Mutations in a nanobody against a Pseudonocardiaceae SUKH-4 immunity protein

Target sequence: MLDRIRDNARATALLANVFDFDLTRQDPVERVHLASGGKLQVAAGDAAGGTFFVCDGGPVLYASSEGTAGIVAEDSTAAVRLVTGLPTWQDVVACAPDVDAMRAAFEASYAELREEEPELDRLRAEVAAELELDEVPVEELLASLSVCLTELSPGFVLLNEDGDEYEPL

Starting nanobody (VHH) sequence: EVQLVESGGGLVQPGGSLRLSCAASGFTFSKYRMSWVRQAPGKGLEWIGHIDDDGSTYYNPSLKSLVTISRDNSKNTLYLQMNSLRAEDTATYYCARHRTRGRGALGIWGQGTTVTVSS

This is the structural model for those sequences.
Amino acid sequence: MLDRIRDNARATALLANVFDFDLTRQDPVERVHLASGGKLQVAAGDAAGGTFFVCDGGPVLYASSEGTAGIVAEDSTAAVRLVTGLPTWQDVVACAPDVDAMRAAFEASYAELREEEPELDRLRAEVAAELELDEVPVEELLASLSVCLTELSPGFVLLNEDGDEYEPL
Amino acid sequence: EVQLVESGGGLVQPGGSLRLSCAASGFTFSKYRMSWVRQAPGKGLEWIGHIDDDGSTYYNPSLKSLVTISRDNSKNTLYLQMNSLRAEDTATYYCARHRTRGRGALGIWGQGTTVTVSS
């Protein structure tokens, strides 16, 4: 998935500028490592200083600039589905694992985002078309995010160079 | 119309200090998280920090000792205080608003103000 994005200038630009998934942002705010010793590879960053990492085995870990972290997707394809299908995903993470509460938070934040970006639905569809990516229902994305945050994340403890643990998202 | 206008950039000597301002209009400023980001010539964007609606601040650890973010909700103004400036702090500095009142993606950017640190 990441190579497909890099080879598509339009998808790269839309993901960076509209969906805050910027492949050119390769520098996390600090050096980090998994407590397990597993490998991390930077995939993308967001404008708020957060970083998406691909972990050994494929899961995508998000580390915020505020010292929180968690698994958000099973792989890089699912991460792209997450950021395009739930562009306000960070506003729902506190509600996990309550998917009904997550959905309500998403609907409110997405309505606000569409007021600021009236073309949002068209731009999402354009990214999906450029990447030949099948879109999935919002309910499936919320359920997947809930599982990643609550069931997968405990296996991926993130530490800084001082040995301080990142808190859950 | 949402607008962010940065000011206060210019030429400063190494070791100097500078305060940047960001004038906000067209939205309820006090309700939004606001951020500062910079771009050095020929480099990518670097997140500096952000300030929440309650005044809590968060900084890039590499810059934390050099910068202070504040806001004045009565003036709809965001500030960046920079101290002990070095040549590597030469950049265009942008203020940005998150697209939602939560922690969602940054989507509204100012035009930027240029800071040059040079003898």
């Amino acid at each position: 998935m990441l190579d497909r994005i890099r080879d598509n200038a339009r998808a790269t630009a839309l993901l960076a500028n509209v969906f805050d998934f910027d492949l050119t942002r390769q520098d996390p705010v600090e050096r980090v490592h998994l407590a397990s010793g597993g490998k991390l590879q930077v995939a993308a960053g967001d404008a708020a200083g957060g970083t998406f990492f691909v972990c050994d085995g494929g899961p995508v870990l998000y580390a915020s600039s505020e010292g929180t972290a968690g698994i958000v997707a099973e792989d890089s394809t699912a991460a792209v589905r997450l950021v395009t299908g739930l562009p306000t995903w960070q506003d729902v993470v506190a509600c996990a694992p309550d998917v009904d509460a997550m959905r309500a938070a998403f609907e409110a934040s997405y309505a606000e985002l569409r007021e600021e970006e009236p073309e949002l639905d068209r731009l999402r569809a354009e990214v999906a078309a450029e990447l030949e990516l099948d879109e999935v229902p919002v309910e499936e994305l919320l359920a997947s995010l809930s599982v990643c945050l609550t069931e997968l994340s405990p296996g991926f403890v993130l530490l800084n160079e001082d040995g301080d643990e990142y808190e859950p998202l | 119309e949402v607008q962010l206008v940065e000011s206060g950039g210019g030429l400063v000597q190494p070791g100097g200090s500078l305060r940047l301002s960001c004038a906000a209009s067209g939205f309820t400023f006090s309700k939004y998280r606001m951020s500062w980001v910079r771009q050095a010539p020929g480099k990518g964007l670097e997140w500096i920090g952000h300030i929440d609606d309650d005044g809590s601040t968060y900084y890039n650890p590499s810059l934390k000792s050099l910068v202070t973010i504040s806001r004045d909700n009565s003036k709809n103004t965001l500030y960046l205080q920079m101290n002990s400036l070095r040549a590597e702090d030469t950049a265009t500095y942008y203020c940005a608003r998150h697209r939602t009142r939560g922690r969602g993606a940054l989507g509204i950017w100012g035009q930027g103000t240029t800071v040059t640190v040079s003898s």

The site on the SUKH-4 immunity protein was rich in acidic residues, including D20, E66, D91, E112 and E116, which were met by the binder's CDR loops. The binder's framework lay against target R25, V29 and A47 to G49. Numbering is sequential along each chain and follows no antibody scheme. All structures and binding outcomes here were computed, and none was measured.

Trial 1 made I108F in the binder's CDR3, where isoleucine grazed target E116. Predicted affinity was essentially unchanged, so the starting design remained the parent sequence. F108 rested against E116, and binder R99 gained a hydrogen bond to the backbone of target N17, but these additions apparently counted for little.

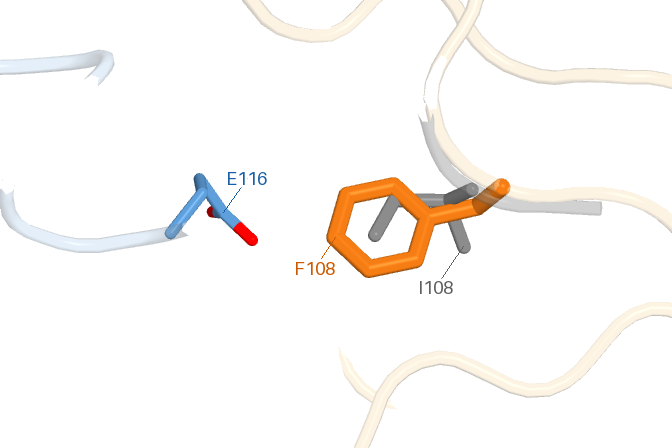
I108F beside target E116, with the old side chain in gray, the new one in orange and the target in blue. In every panel, a dashed line is a polar contact in that particular model; the text goes by what most predictions agree on, which may be fewer bonds.

Trial 2 tested Y58N in CDR2, replacing a ring that lay against target E66. The predicted effect was negative. The complex could not be modelled reliably, though a small amide would plausibly cover less of the glutamate than a ring did.

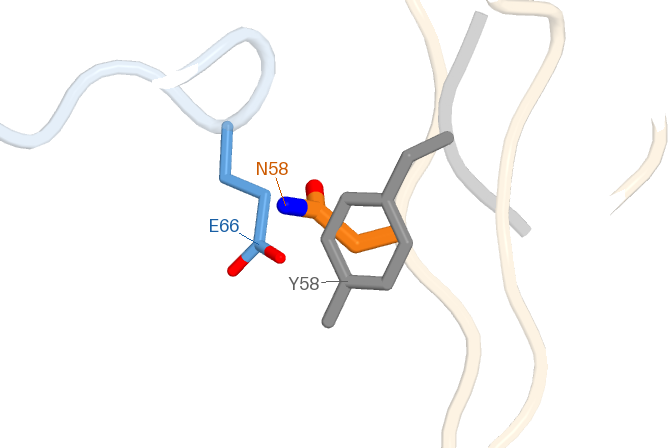
Y58N with target E66.

Trial 3 combined R101H/G102H in CDR3. R101 had a salt bridge and a backbone hydrogen bond with target E112, while G102 only brushed target D91. The variant was expected to be a weaker binder, and its placement was uncertain. Histidine is mostly neutral, so lost charge pairing was a possible cause, but neither mutation was tested alone.

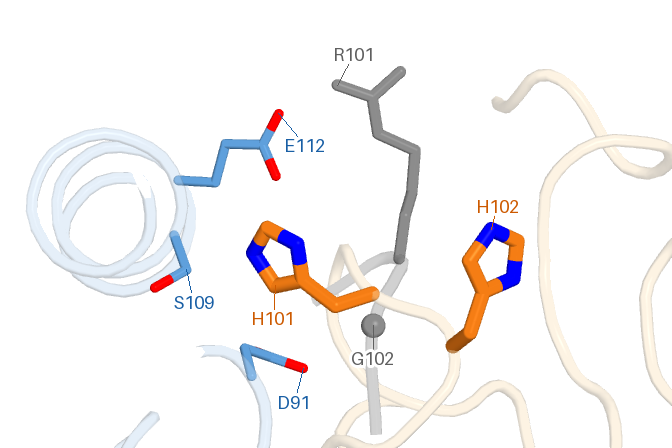
R101H/G102H with target D91, S109 and E112.

Trial 4 introduced G104T in CDR3, where the glycine backbone hydrogen-bonded to target D91. This gave a predicted gain and became the parent sequence. T104 kept the backbone bond, added a side-chain hydrogen bond to D91 and settled against target T88, although binder Y32 lost its bond to target E112. Threonine probably suited the spot by offering the carboxylate a hydroxyl on a compact side chain.

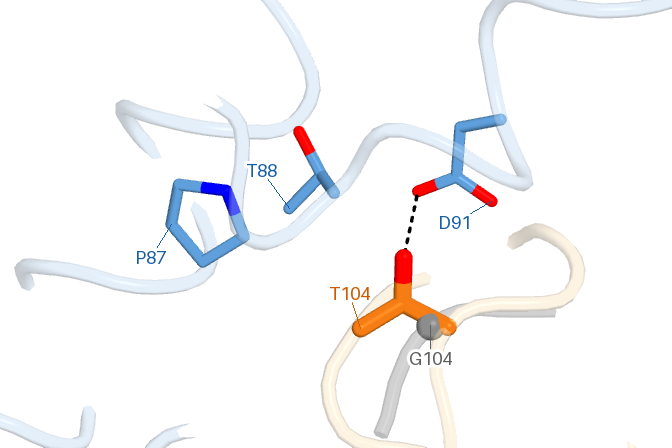
G104T with target P87, T88 and D91.

Trial 5 made Y58F, removing the hydroxyl from the binder ring next to target E66. Predicted affinity was lower. F58 still lay against E66, while binder T100 lost contact with target S109. Together with Y58N, this suggested that both ring and hydroxyl mattered, though the contacts showed no direct role for the hydroxyl.

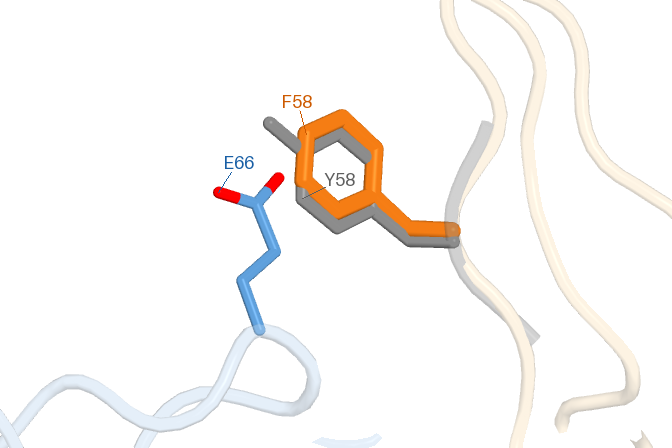
Y58F with target E66.

Trial 6 tested A105G in CDR3, removing a methyl group that sat against target D20. The predicted effect was positive, and the mutation joined G104T in the parent sequence. G105 scarcely reached D20, and the bond from binder Y32 to target E112 returned. Glycine may have eased crowding beside the aspartate or let the loop adopt a more comfortable backbone shape.

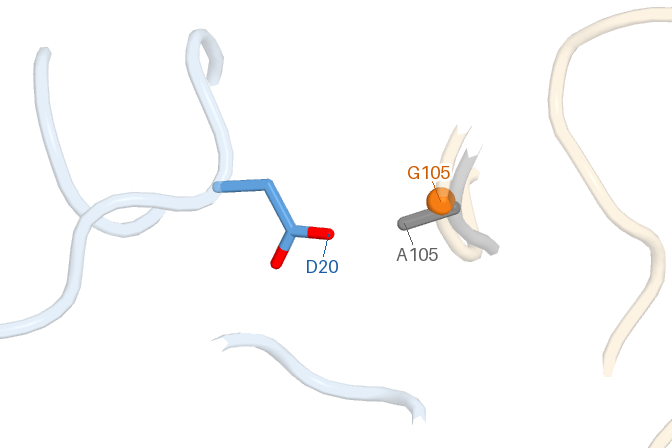
A105G with target D20.

Trial 7 made T104V at the binder threonine that touched target T88 and hydrogen-bonded to D91. The result was a large predicted loss. V104 still met T88, but the side-chain and backbone bonds to D91 disappeared, as did the bond from binder Y32 to target E112. Valine has nearly the shape of threonine, with a methyl in place of the hydroxyl, so the hydroxyl was probably the important feature.

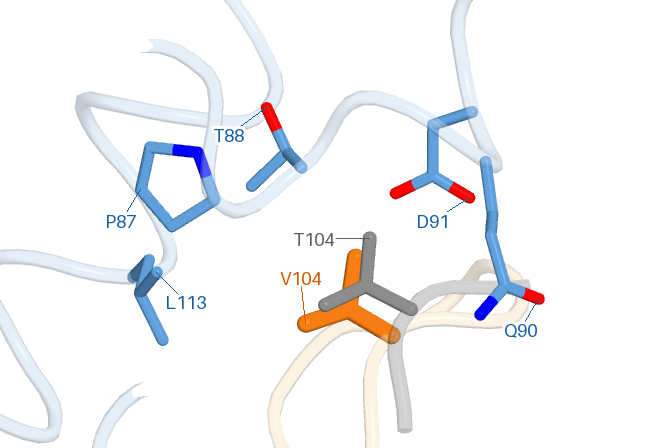
T104V with target P87, T88, Q90, D91 and L113.

Trial 8 introduced H50R in CDR2, where histidine lay against target E66 and hydrogen-bonded to it. Predicted affinity was far lower, and no dependable binding geometry emerged. Although arginine complements glutamate in charge, it may have been too long for a space that histidine already spanned.

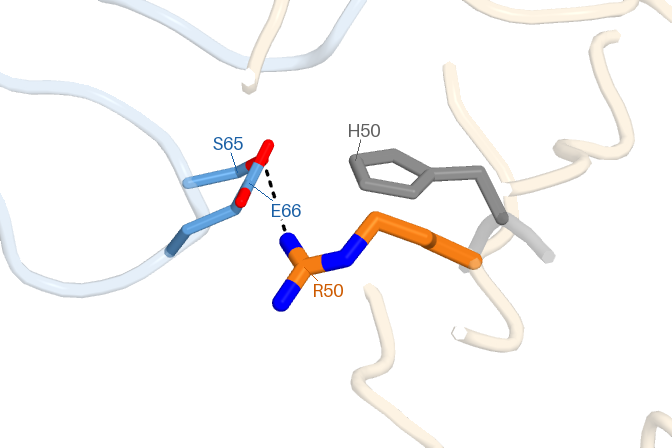
H50R with target S65 and E66.

Trial 9 tested T104L, again replacing the binder's partner for target T88 and D91. This variant was expected to be a much weaker binder. L104 lost those contacts and only skimmed target D20, and binder Y32 no longer bonded to target E112. A larger, nonpolar side chain probably could neither satisfy D91 nor fit where threonine had.

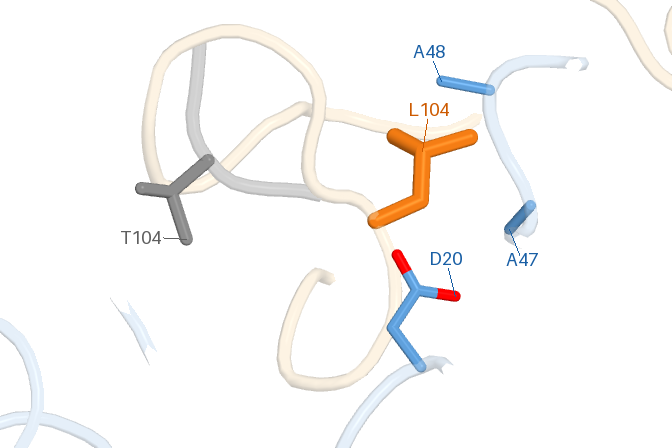
T104L with target D20, A47 and A48, the old binder superposed on the new pose.

Trial 10 combined H50R/D52T in CDR2. H50 bonded to target E66, whereas D52 had no consistent target contact. The predicted effect was strongly negative, and the binder's position was unresolved. Since H50R alone had fared similarly, arginine was the likely problem, and removing the nearby negative charge did not rescue it.

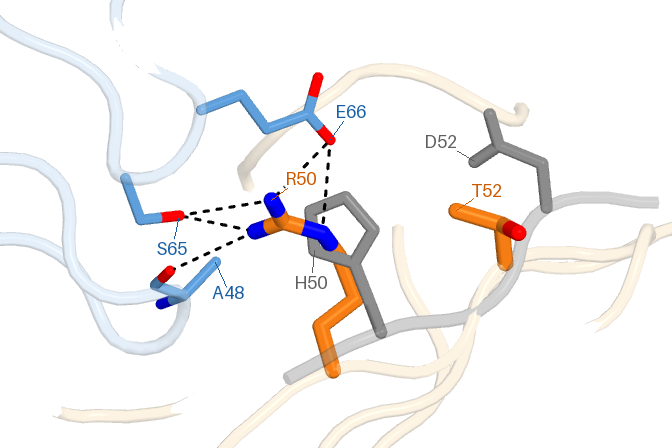
H50R/D52T with target A48, S65 and E66.

Trial 11 made G102Y at a CDR3 glycine in marginal contact with target D91. A large predicted loss followed. Y102 lay against target D91 and S109, so the added contacts did not explain the result. The loop may have needed glycine's flexibility, or the ring may have shielded D91 from water without compensation.

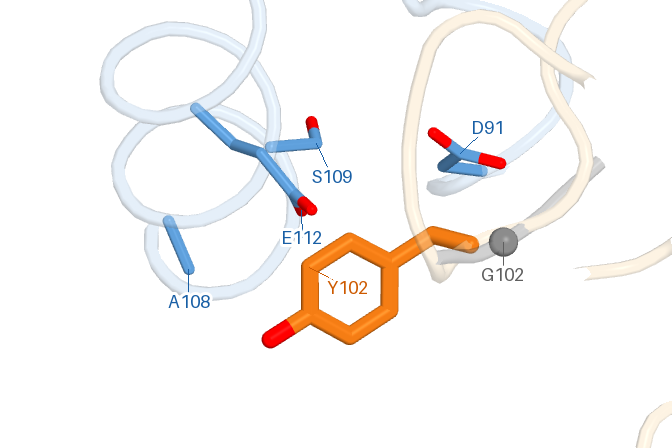
G102Y with target D91, A108, S109 and E112.

Trial 12 combined R33W/R99K. In CDR1, R33 formed a salt bridge with target E66; in CDR3, R99 hydrogen-bonded to the backbone of target V18 and lay against L113. Predicted affinity was higher, and both mutations entered the parent sequence. K99 kept the arginine's contacts and added a salt bridge to target D20. W33 hardly met E66, and binder Y32 lost its bond to target E112. Lysine's smaller charged tip may have fitted better between V18 and D20, but the contributions of the two mutations could not be separated.

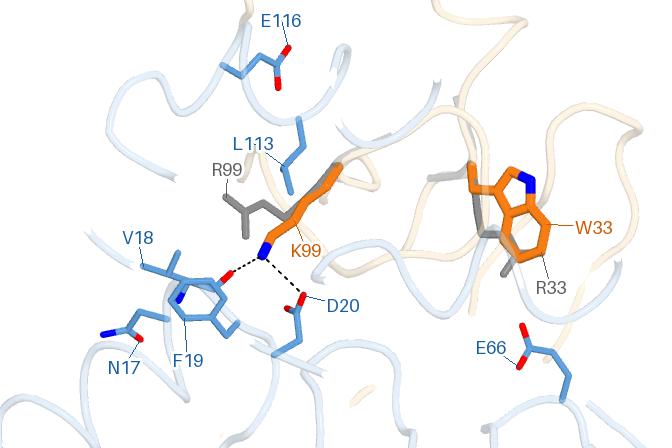
R33W/R99K with target residues including V18, D20, E66 and L113.

Trial 13 tested K99R/R103H in CDR3. K99 contacted target V18, D20 and L113. R103 had a salt bridge to target E66, hydrogen bonds to Y62, S65 and Q90, and a backbone bond to D91. Predicted affinity was much lower. R99 kept V18 and L113 but lacked the D20 salt bridge. H103 bonded to E66, Q90 and D91, yet lost the salt bridge and the bonds to Y62 and S65, and binder W109 came away from target A47. Weaker charge pairing at either position, along with histidine's shorter reach, could have been responsible.

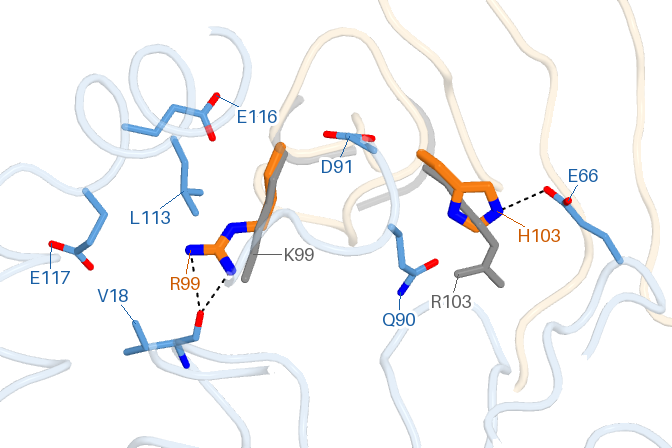
K99R/R103H with target residues including V18, E66, Q90, D91 and L113.

Trial 14 made Y58G/T104K, replacing the binder's ring at target E66 and its threonine at target T88 and D91. The predicted loss was large, and the model was too uncertain to assign contacts. Other replacements of Y58 and T104 had each been unfavorable, so both mutations may have contributed, despite the positive charge added near an acidic surface.

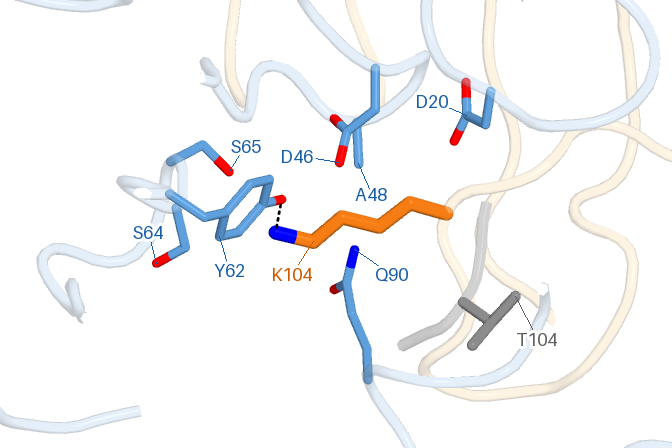
T104K from Y58G/T104K, with target residues including D20, D46, Y62 and Q90.

Trial 15 combined G102F/L106F in CDR3, where G102 lightly touched target D91 and L106 sat against target A47. The variant was expected to be a far weaker binder and could not be placed reliably. A ring at position 102 may have caused the same trouble as in G102Y, leaving the effect of L106F unknown.

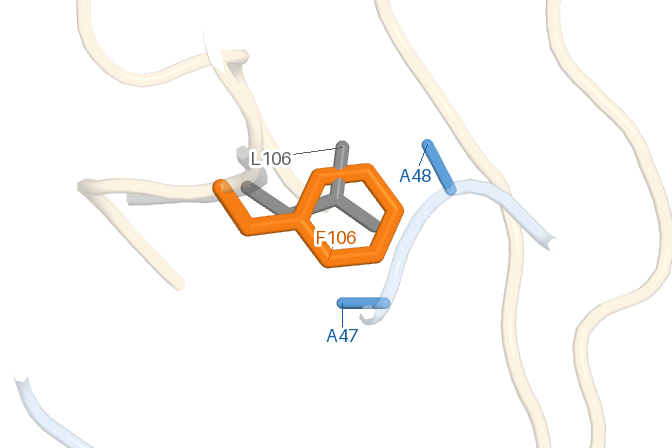
L106F from G102F/L106F, with target A47 and A48.

The best design overall came from trial 12 and carried R33W/R99K/G104T/A105G. Its predicted affinity was far higher than that of the start, and its interface was modelled with confidence.

Final nanobody sequence: EVQLVESGGGLVQPGGSLRLSCAASGFTFSKYWMSWVRQAPGKGLEWIGHIDDDGSTYYNPSLKSLVTISRDNSKNTLYLQMNSLRAEDTATYYCARHKTRGRTGLGIWGQGTTVTVSS

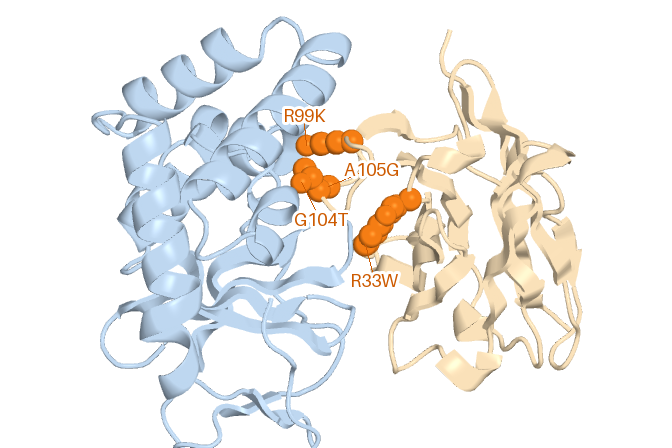
The final complex, with the target in pale blue, the binder in pale orange and the side chains that differ from the start as orange spheres.

Overall, the predictions favored a binder that met the target's acidic residues with partners of suitable length and polarity. In CDR3, that meant a small hydroxyl-bearing T104 at target D91, which binder T100 also bonded, and a long, charged R103 reaching target E66, Y62, S65 and Q90. Binder R97, K99 and R101 paired with target E116, D20 and E112, respectively, with K99 tested only alongside W33. Glycine was preferred at binder positions 102 and 105, as were H50 and Y58 around target E66. Binder L45, W47, N60, P61, L106 and W109 covered the patch around target R25, V29 and A47, though none was varied alone.

The predictions argued against nonpolar replacements for binder T104, rings at 102, arginine at 50 and giving up the tyrosine at 58. Histidine at 101 or 103 was also disfavored, though only in paired mutations. Extra positive charge or extra contact was not in itself enough for a predicted gain.